# Editing a minibinder against a tryptophan synthase beta chain-like protein

The target was a bacterial tryptophan synthase beta chain-like PALP domain-containing protein, possibly a single domain of it.

Target sequence: MIRIPDAASIAAIRLLRDRTGLVAGGSTGTNLYGALRIVCEMRATGQTGSVVTLLCDAGERYAQSYFDDAWLRDNHLDIDPYRRVIERAFDTGMWVDT

Its site consisted of a beta strand and a largely hydrophobic helical surface beside it. A 72-residue minibinder lay against both.

Starting binder: SPPVIKLLIKEFKDSKGNVLKILIIAYSEEPEKKAKKLFKKLEKMVKEGASIEEIKEEAKKYAKEYIDINNN

Computed backbone of the complex, before any changes:
């Protein structure tokens, strides 16, 4: 099992809000980041299919902080590399890690 | 150009008022069609009285057919 950094999870929940309007929490972000990697790997190896995950939290506890760039900076959470990875994944289906 | 990966989201509410949202990530037309079929099946299950716990278990079966990422 590969551990997903907090910054990657935050990048994923920001992408989810930007693309769907849905505000979710850290566990959803972790699942989404992992699901995007798996879908891209399936594409790269010629597998067909989809990935199912659950939206199991509302994100309310940290929603204000996760969308606050100053808070992220103060907590040493640089999401930009992970944001670029998942944006490329969405646009191209290619997973190019940091 | 349009995104290669698609997100499909559906909300389910049982008779007790419990709510579950399911997110499916699909990268082509065939997985997207299967995801929509799953959502229709789950809607029918709720109409027939299924609990959110039963909906979770059915969705997990679908994930195992393609690739299950919800490891513990």
């Amino acid at each position: 099992m590969i551990r997903i950094p907090d910054a990657a999870s935050i990048a994923a929940i920001r992408l989810l809000r930007d693309r769907t309007g849905l505000v979710a929490g850290g566990s959803t972000g972790t699942n989404l980041y992992g699901a995007l990697r798996i879908v891209c790997e399936m594409r790269a190896t010629g597998q067909t299919g989809s990935v199912v995950t659950l939206l199991c939290d509302a994100g309310e506890r940290y929603a204000q902080s996760y969308f606050d760039d100053a808070w992220l900076r103060d907590n040493h959470l640089d999401i930009d590399p992970y944001r670029r990875v998942i944006e490329r994944a969405f646009d191209t289906g290619m997973w190019v890690d940091t | 150009s349009p995104p290669v990966i698609k997100l499909l989201i559906k909300e389910f509410k049982d008779s007790k008022g419990n709510v579950l949202k399911i997110l499916i990530i699909a990268y082509s037309e065939e997985p997207e069609k299967k995801a929509k079929k799953l959502f229709k099946k789950l809607e029918k299950m709720v109409k027939e009285g299924a609990s959110i716990e039963e909906i979770k278990e059915e969705a997990k079966k679908y994930a195992k057919e393609y690739i299950d990422i919800n490891n513990n």

The binder's second strand paired with the target's backbone from Val51 to Leu55, while its N-terminal loop rested on target Phe90. Every structure and binding effect described here was computed, not measured. Each variant was built on the reference, the best design up to that point, and compared with it.

## Leucine 7 to methionine and isoleucine 22 to leucine

Binder Leu7, in the first strand, touched target Phe90, and binder Ile22, in the second, touched target Leu54. Upon editing them to methionine and leucine, the complex was predicted to form about as readily, and neither edit was kept. Met7 also reached target Leu16 and Arg19, the new leucine still met Leu54, and binder Lys21 lost target Leu22. These hydrophobic swaps apparently amounted to an even trade.

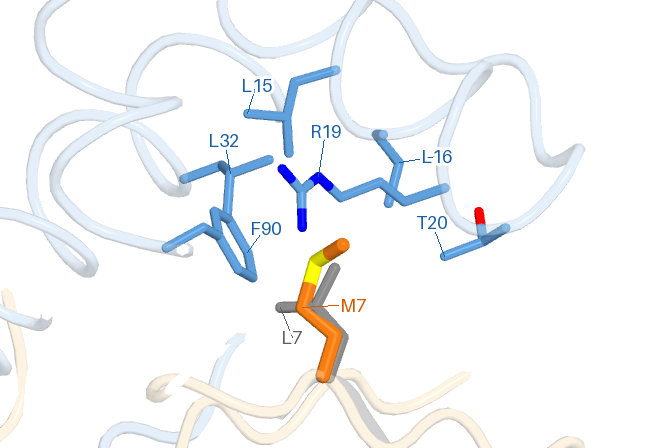
Leucine 7 to methionine, old side chain gray and new orange, with target Leu15, Leu16, Arg19, Thr20, Leu32 and Phe90 in blue. These views use one predicted model apiece and draw its polar contacts as dashes; a bond that most other predictions lack is treated as absent in the text.

## Leucine 20 to asparagine and alanine 59 to proline

The binder's second-strand Leu20 grazed target Leu54, and its second-helix Ala59 grazed target Val52. Asparagine and proline together: a worse predicted binder, so both were dropped. Contacts remained marginal, with Asn20 near target Leu55 and Cys56, and Pro59 near Val52. Proline may have strained the helix, or asparagine may have suited the strand poorly, but their effects could not be separated.

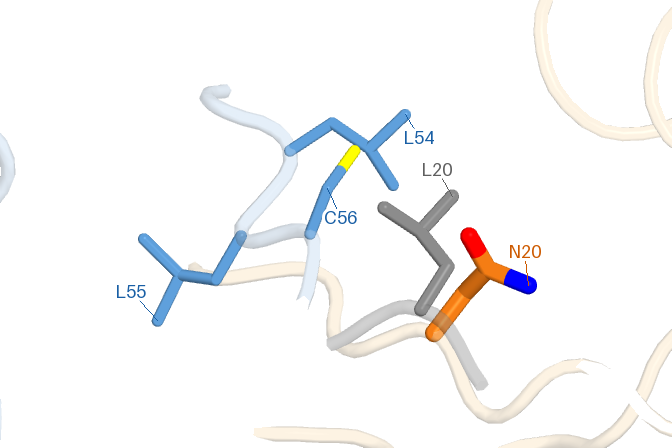
Leucine 20 to asparagine, beside target Leu54, Leu55 and Cys56.

## Isoleucine 67 to tyrosine

Ile67, in the binder's third strand, only brushed target Ile38 and Val51. As I read the prediction, tyrosine here was a non-event for binding, and the reference stood. The ring lay more fully against both residues, so there seemed to be room for it but little to gain.

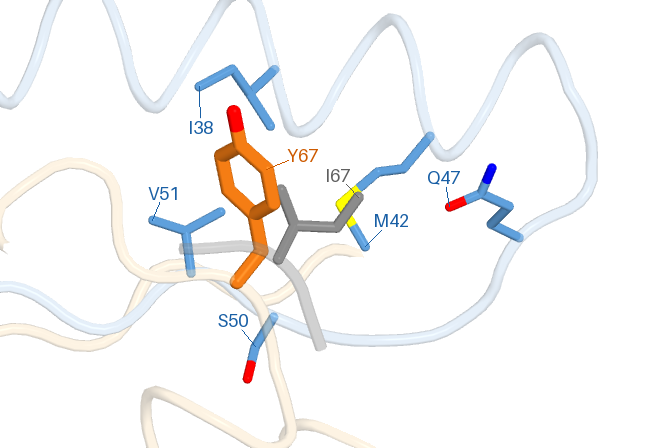
Isoleucine 67 to tyrosine, with target Ile38, Met42, Gln47, Ser50 and Val51.

## Alanine 26 to lysine

Binder Ala26 made glancing contact with target Ser50. This second-strand edit to lysine left predicted binding essentially as it was, and was not retained. Lys26 merely skimmed target Val39 and Ser50 while contacts shifted elsewhere, which suggested that its charge had found no partner.

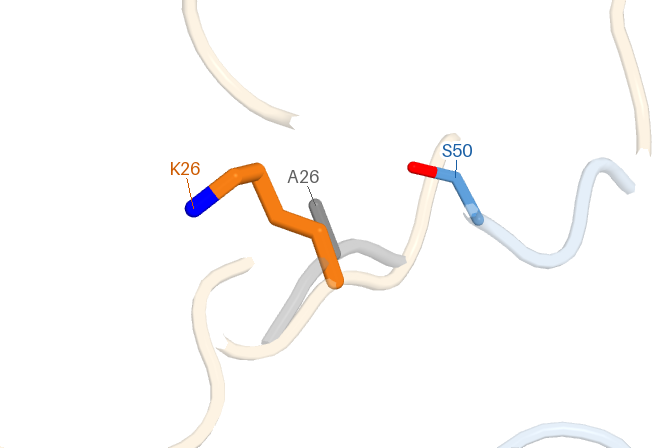
Alanine 26 to lysine, next to target Ser50.

## Proline 3 to phenylalanine

Pro3, in the binder's N-terminal loop, leaned on target Phe90. Once phenylalanine replaced it, binding was expected to stay level with the reference, which was kept. Phe3 only grazed target Arg43, and binder Val4 lost its backbone hydrogen bond to Phe90 and its contacts with target Asp91 and Thr92. The contacts did not explain why those losses cost so little.

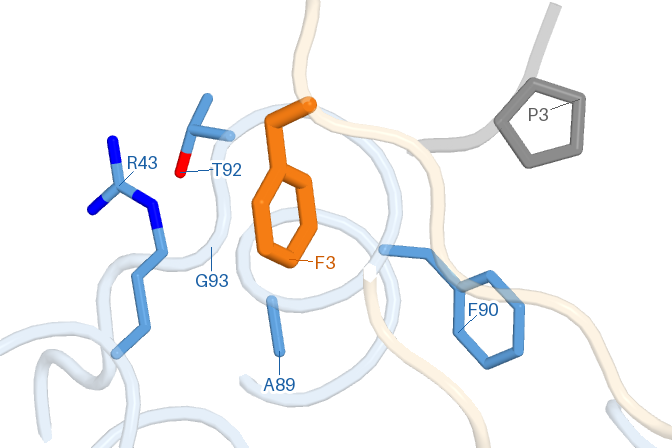
Proline 3 to phenylalanine, with the old binder laid onto the new pose, near target Arg43, Ala89, Phe90, Thr92 and Gly93.

## Lysine 21 to alanine

Lys21, in the binder's second strand, lay against target Leu22 and Leu55 and shared a backbone hydrogen bond with the latter. The predicted affinity of the alanine variant came out behind the reference, so lysine stayed. The binder adopted a different pose, with Ala21 loosely near target Val39, Met42 and Gly49. Lysine's long aliphatic stem had probably helped hold the strand in position.

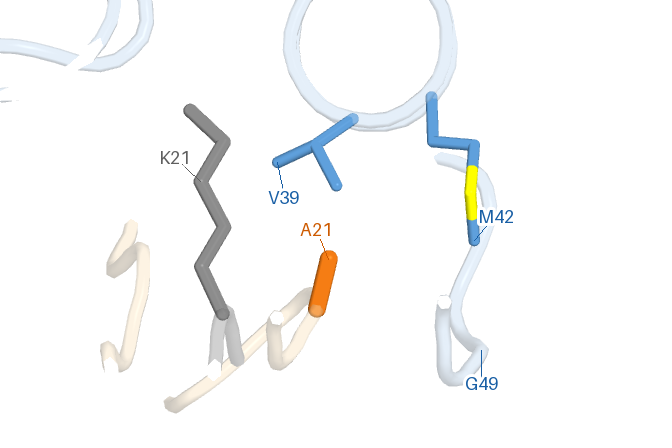
Lysine 21 to alanine, with the old binder laid onto the new pose, near target Val39, Met42 and Gly49.

## Isoleucine 25 to leucine

From the binder's second strand, Ile25 pointed at target Leu32, Ala35 and Val39, its backbone bonded to target Val51. Upon the edit to leucine, the modelled complex formed more readily, and this variant became the reference. Leu25 kept those interactions and added target Leu36 and Phe90, although binder Pro3 and Leu7 lost contact with Phe90. Moving the branch one carbon outward likely fitted this hydrophobic pocket better.

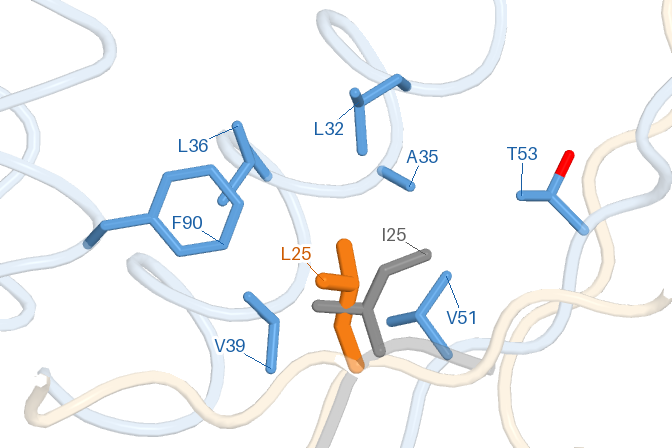
Isoleucine 25 to leucine, among target Leu32, Ala35, Leu36, Val39, Val51, Thr53 and Phe90.

## Lysine 64 to phenylalanine

Lys64, in the loop before the binder's third strand, touched target Met42. Phenylalanine in its place: no real change in predicted binding, and no new reference. Phe64 added contacts with target Gln47 and Gly49 and a backbone hydrogen bond to target Ser50. Why these brought no benefit was unclear.

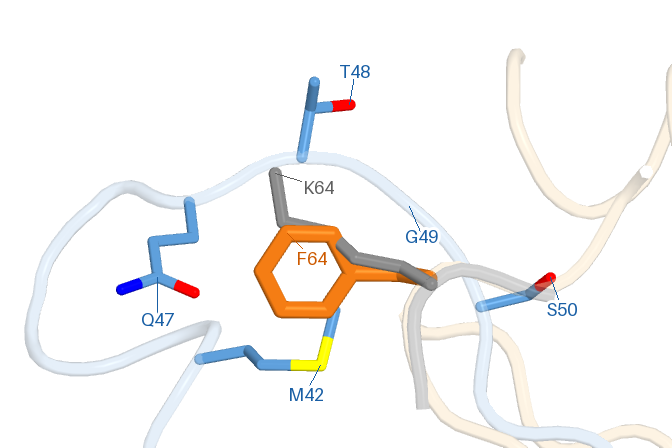
Lysine 64 to phenylalanine, with target Met42 and Gln47 through Ser50.

## Asparagine 70 to threonine

Asn70, in the binder's C-terminal tail, lightly touched target Ser27 and Cys56. To my eye, threonine made no difference to computed binding, and it was set aside. Thr70 had no persistent contact with the target, but there had probably been little to lose.

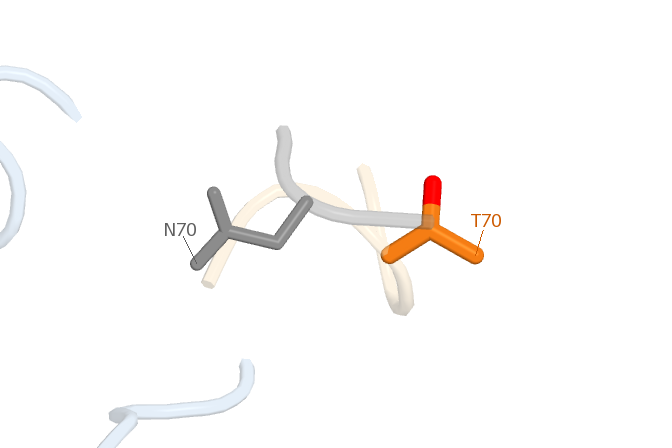
Asparagine 70 to threonine, with the old binder laid onto the new pose and no target residue close enough to draw.

## Tyrosine 62 to phenylalanine and glutamate 65 to tyrosine

In this reference, the binder's second-helix Tyr62 had no stable target contact, and its third-strand Glu65 touched target Ile38. The paired edits to phenylalanine and tyrosine greatly strengthened predicted binding, and both were carried forward.

Phe62 settled on target Ser50 and Val52. Tyr65 covered target Ile38, Met42 and Val51, hydrogen-bonded to target Gln47, and paired its backbone with Ser50 and Val52. Binder Lys64 also gained a backbone bond to Ser50. An aromatic ring plausibly suited this greasy patch better than a carboxylate and helped seat the third strand, though neither edit was tested alone.

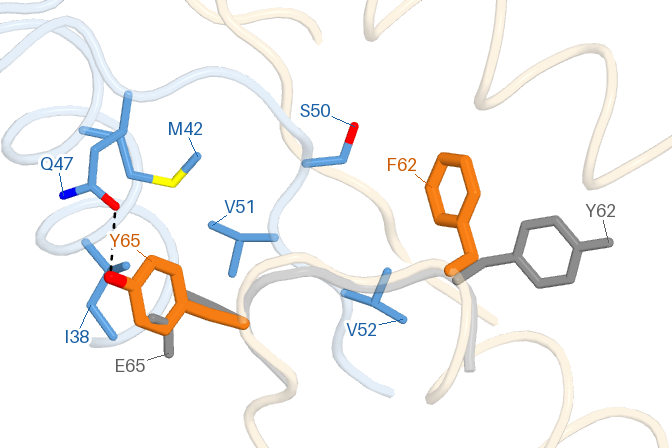
Glutamate 65 to tyrosine and tyrosine 62 to phenylalanine, with target Ile38, Met42, Gln47, Ser50, Val51 and Val52.

## Isoleucine 67 to serine

Binder Ile67 now nestled against target Asn31, Ala35 and Ile38, its backbone bonded to target Val52 and Thr53. With serine there, binding was expected to fall far below the reference, and the edit was discarded. Ser67 kept the backbone bonds and added hydrogen bonds to target Asn31 and Leu54, but lost Ala35 and Ile38. Binder Tyr65 also lost its bond to target Gln47. Since tyrosine had been tolerated earlier, the position seemed to need nonpolar bulk that hydrogen bonds could not replace.

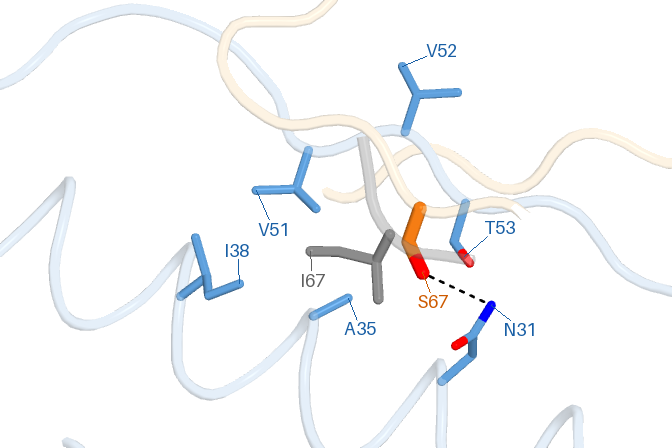
Isoleucine 67 to serine, with target Asn31, Ala35, Ile38 and Val51 through Thr53.

## Leucine 25 to alanine

Binder Leu25 filled the pocket lined by target Leu32, Ala35, Leu36, Val39 and Phe90. Set against the reference, the alanine variant's computed affinity came out far behind, so leucine remained. Ala25 retained only the backbone bond to target Val51. A methyl group presumably left empty the space that isoleucine had occupied and leucine had filled better.

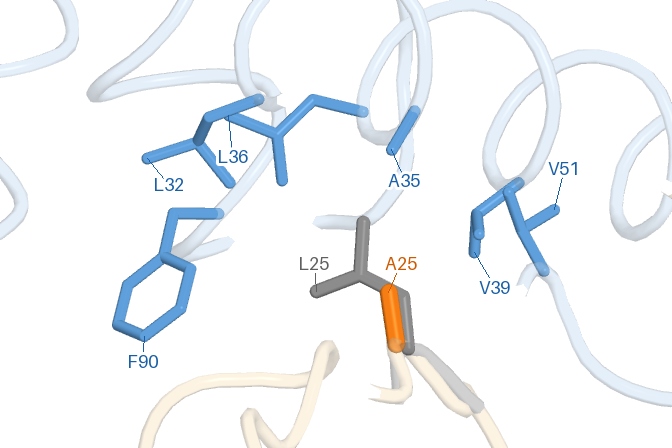
Leucine 25 to alanine, among target Leu32, Ala35, Leu36, Val39, Val51 and Phe90.

## Alanine 63 to tryptophan

Ala63, just after the binder's second helix, sat against target Val52. Upon the edit to tryptophan, the complex was predicted to form far less readily, and the reference held. Trp63 reached target Leu54 as well, but binder Leu20, Tyr27 and Phe62 lost target Leu54, Gln47 and Ser50, respectively. The indole probably crowded a closely fitted spot.

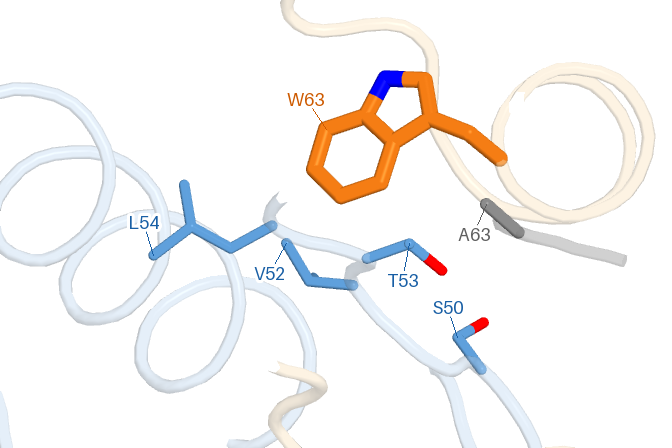
Alanine 63 to tryptophan, against target Ser50, Val52, Thr53 and Leu54.

## Lysine 56 to valine and tyrosine 66 to glutamate

The binder's second-helix Lys56 brushed target Leu54, while its third-strand Tyr66 lay across target Val52 and Leu54. Valine and glutamate together: a far worse predicted binder, and neither was kept. Val56 met Leu54 more firmly, but Glu66 made no lasting contact, and binder Tyr65 lost target Val51 and its backbone bond to target Ser50. Losing the ring may have loosened the third strand, though this variant could not apportion the blame.

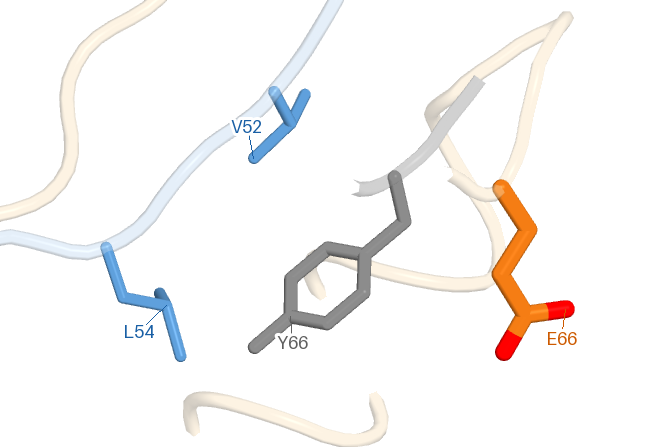
Tyrosine 66 to glutamate, with target Val52 and Leu54.

## Isoleucine 5 to arginine

Ile5, in the binder's N-terminal loop, tucked against target Val39, Cys40, Phe90 and Gly93, with a backbone bond to Phe90. The way I saw it, arginine was a large loss for predicted binding, and it went no further. Arg5 held no consistent contact, and binder Val4 lost its own backbone bond to Phe90. A charge seemed unwelcome on this nonpolar surface, leaving the loop poorly anchored.

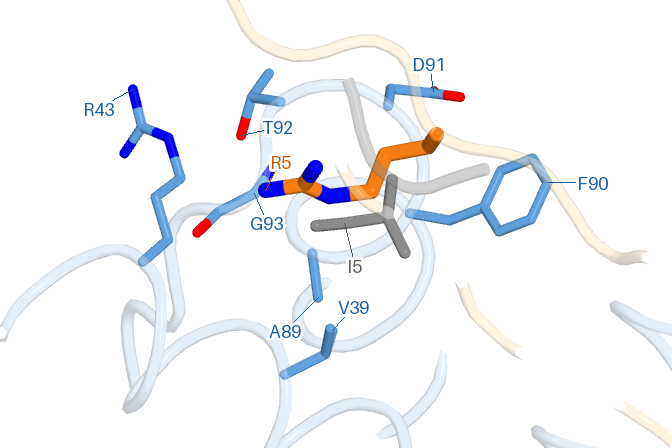
Isoleucine 5 to arginine, with target Val39, Arg43 and Ala89 through Gly93.

## Alanine 26 to asparagine

Binder Ala26 was only just in touch with target Val39 and Ser50. This polar edit to asparagine strengthened modelled binding and gave a new reference. Asn26 rested against Ser50 and hydrogen-bonded to it. Elsewhere, binder Lys21 regained target Leu22, and binder Tyr27 lost its packing against target Gln47. The short amide apparently matched the serine in a way that alanine and the longer lysine had not.

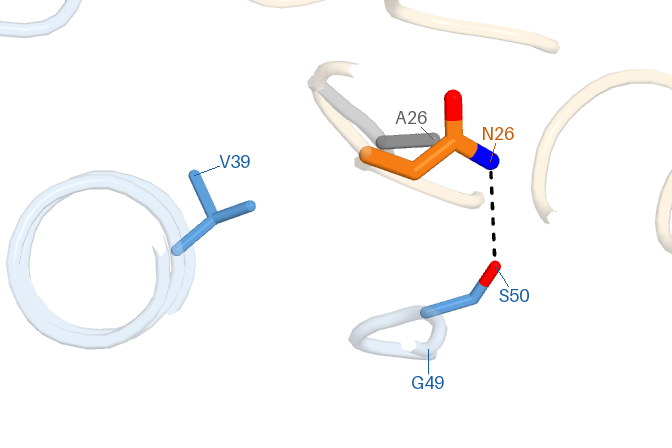
Asparagine replacing alanine 26, with target Val39, Gly49 and Ser50.

## Tyrosine 66 to glutamate

Binder Tyr66 still spanned target Val52 and Leu54. Once glutamate was introduced alone, binding was expected to decrease relative to the reference, so tyrosine stayed. Glu66 touched Leu54 but not Val52, and contacts shifted along the binder's first and second strands. The ring's cover over these hydrophobic residues therefore seemed to matter. The earlier paired edit had fared worse still, but against a different reference, so the extra cost could not be assigned cleanly to Val56.

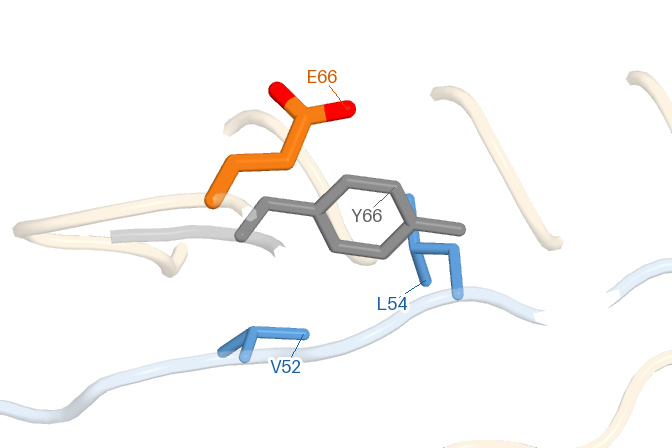
Tyrosine 66 to glutamate, beside target Val52 and Leu54.

## The resulting design and what the target favored

The best design carried isoleucine 25 to leucine, alanine 26 to asparagine, tyrosine 62 to phenylalanine and glutamate 65 to tyrosine. It was predicted to bind far better than the start, with a confidently modelled interface.

Final binder: SPPVIKLLIKEFKDSKGNVLKILILNYSEEPEKKAKKLFKKLEKMVKEGASIEEIKEEAKKFAKYYIDINNN

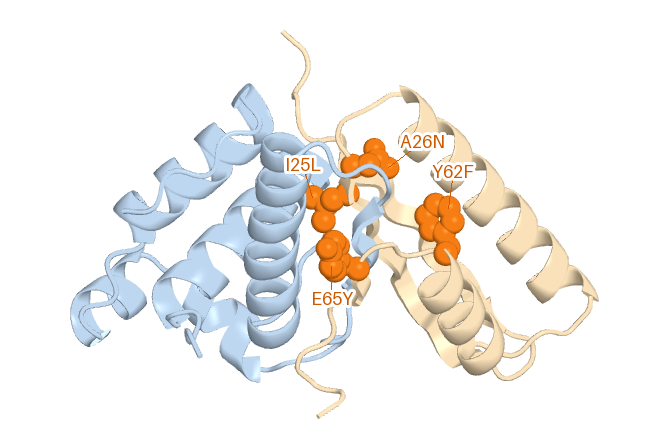
The whole final complex, target pale blue and binder pale orange, with side chains that differ from the start as orange spheres.

The predictions favored a binder whose second and third strands both paired with the target's strand, supported by well-fitted hydrophobic side chains. On the binder, that meant leucine at 25 in the helical pocket, isoleucine at 5 beside target Phe90, nonpolar bulk at 67 against target Ala35 and Ile38, and tyrosine at 66 over target Val52 and Leu54. They also favored phenylalanine 62 and tyrosine 65 as a pair, a long side chain at 21, a small one at 63, and a short hydrogen-bonding one at 26 facing target Ser50.

They disfavored shrinking the anchors at binder positions 21, 25 and 67, putting a charge at 5 or 66, crowding 63, and combining asparagine 20 with proline 59. Extra contacts alone often brought no predicted gain, and backbone hydrogen bonds did not make up for a missing hydrophobic anchor.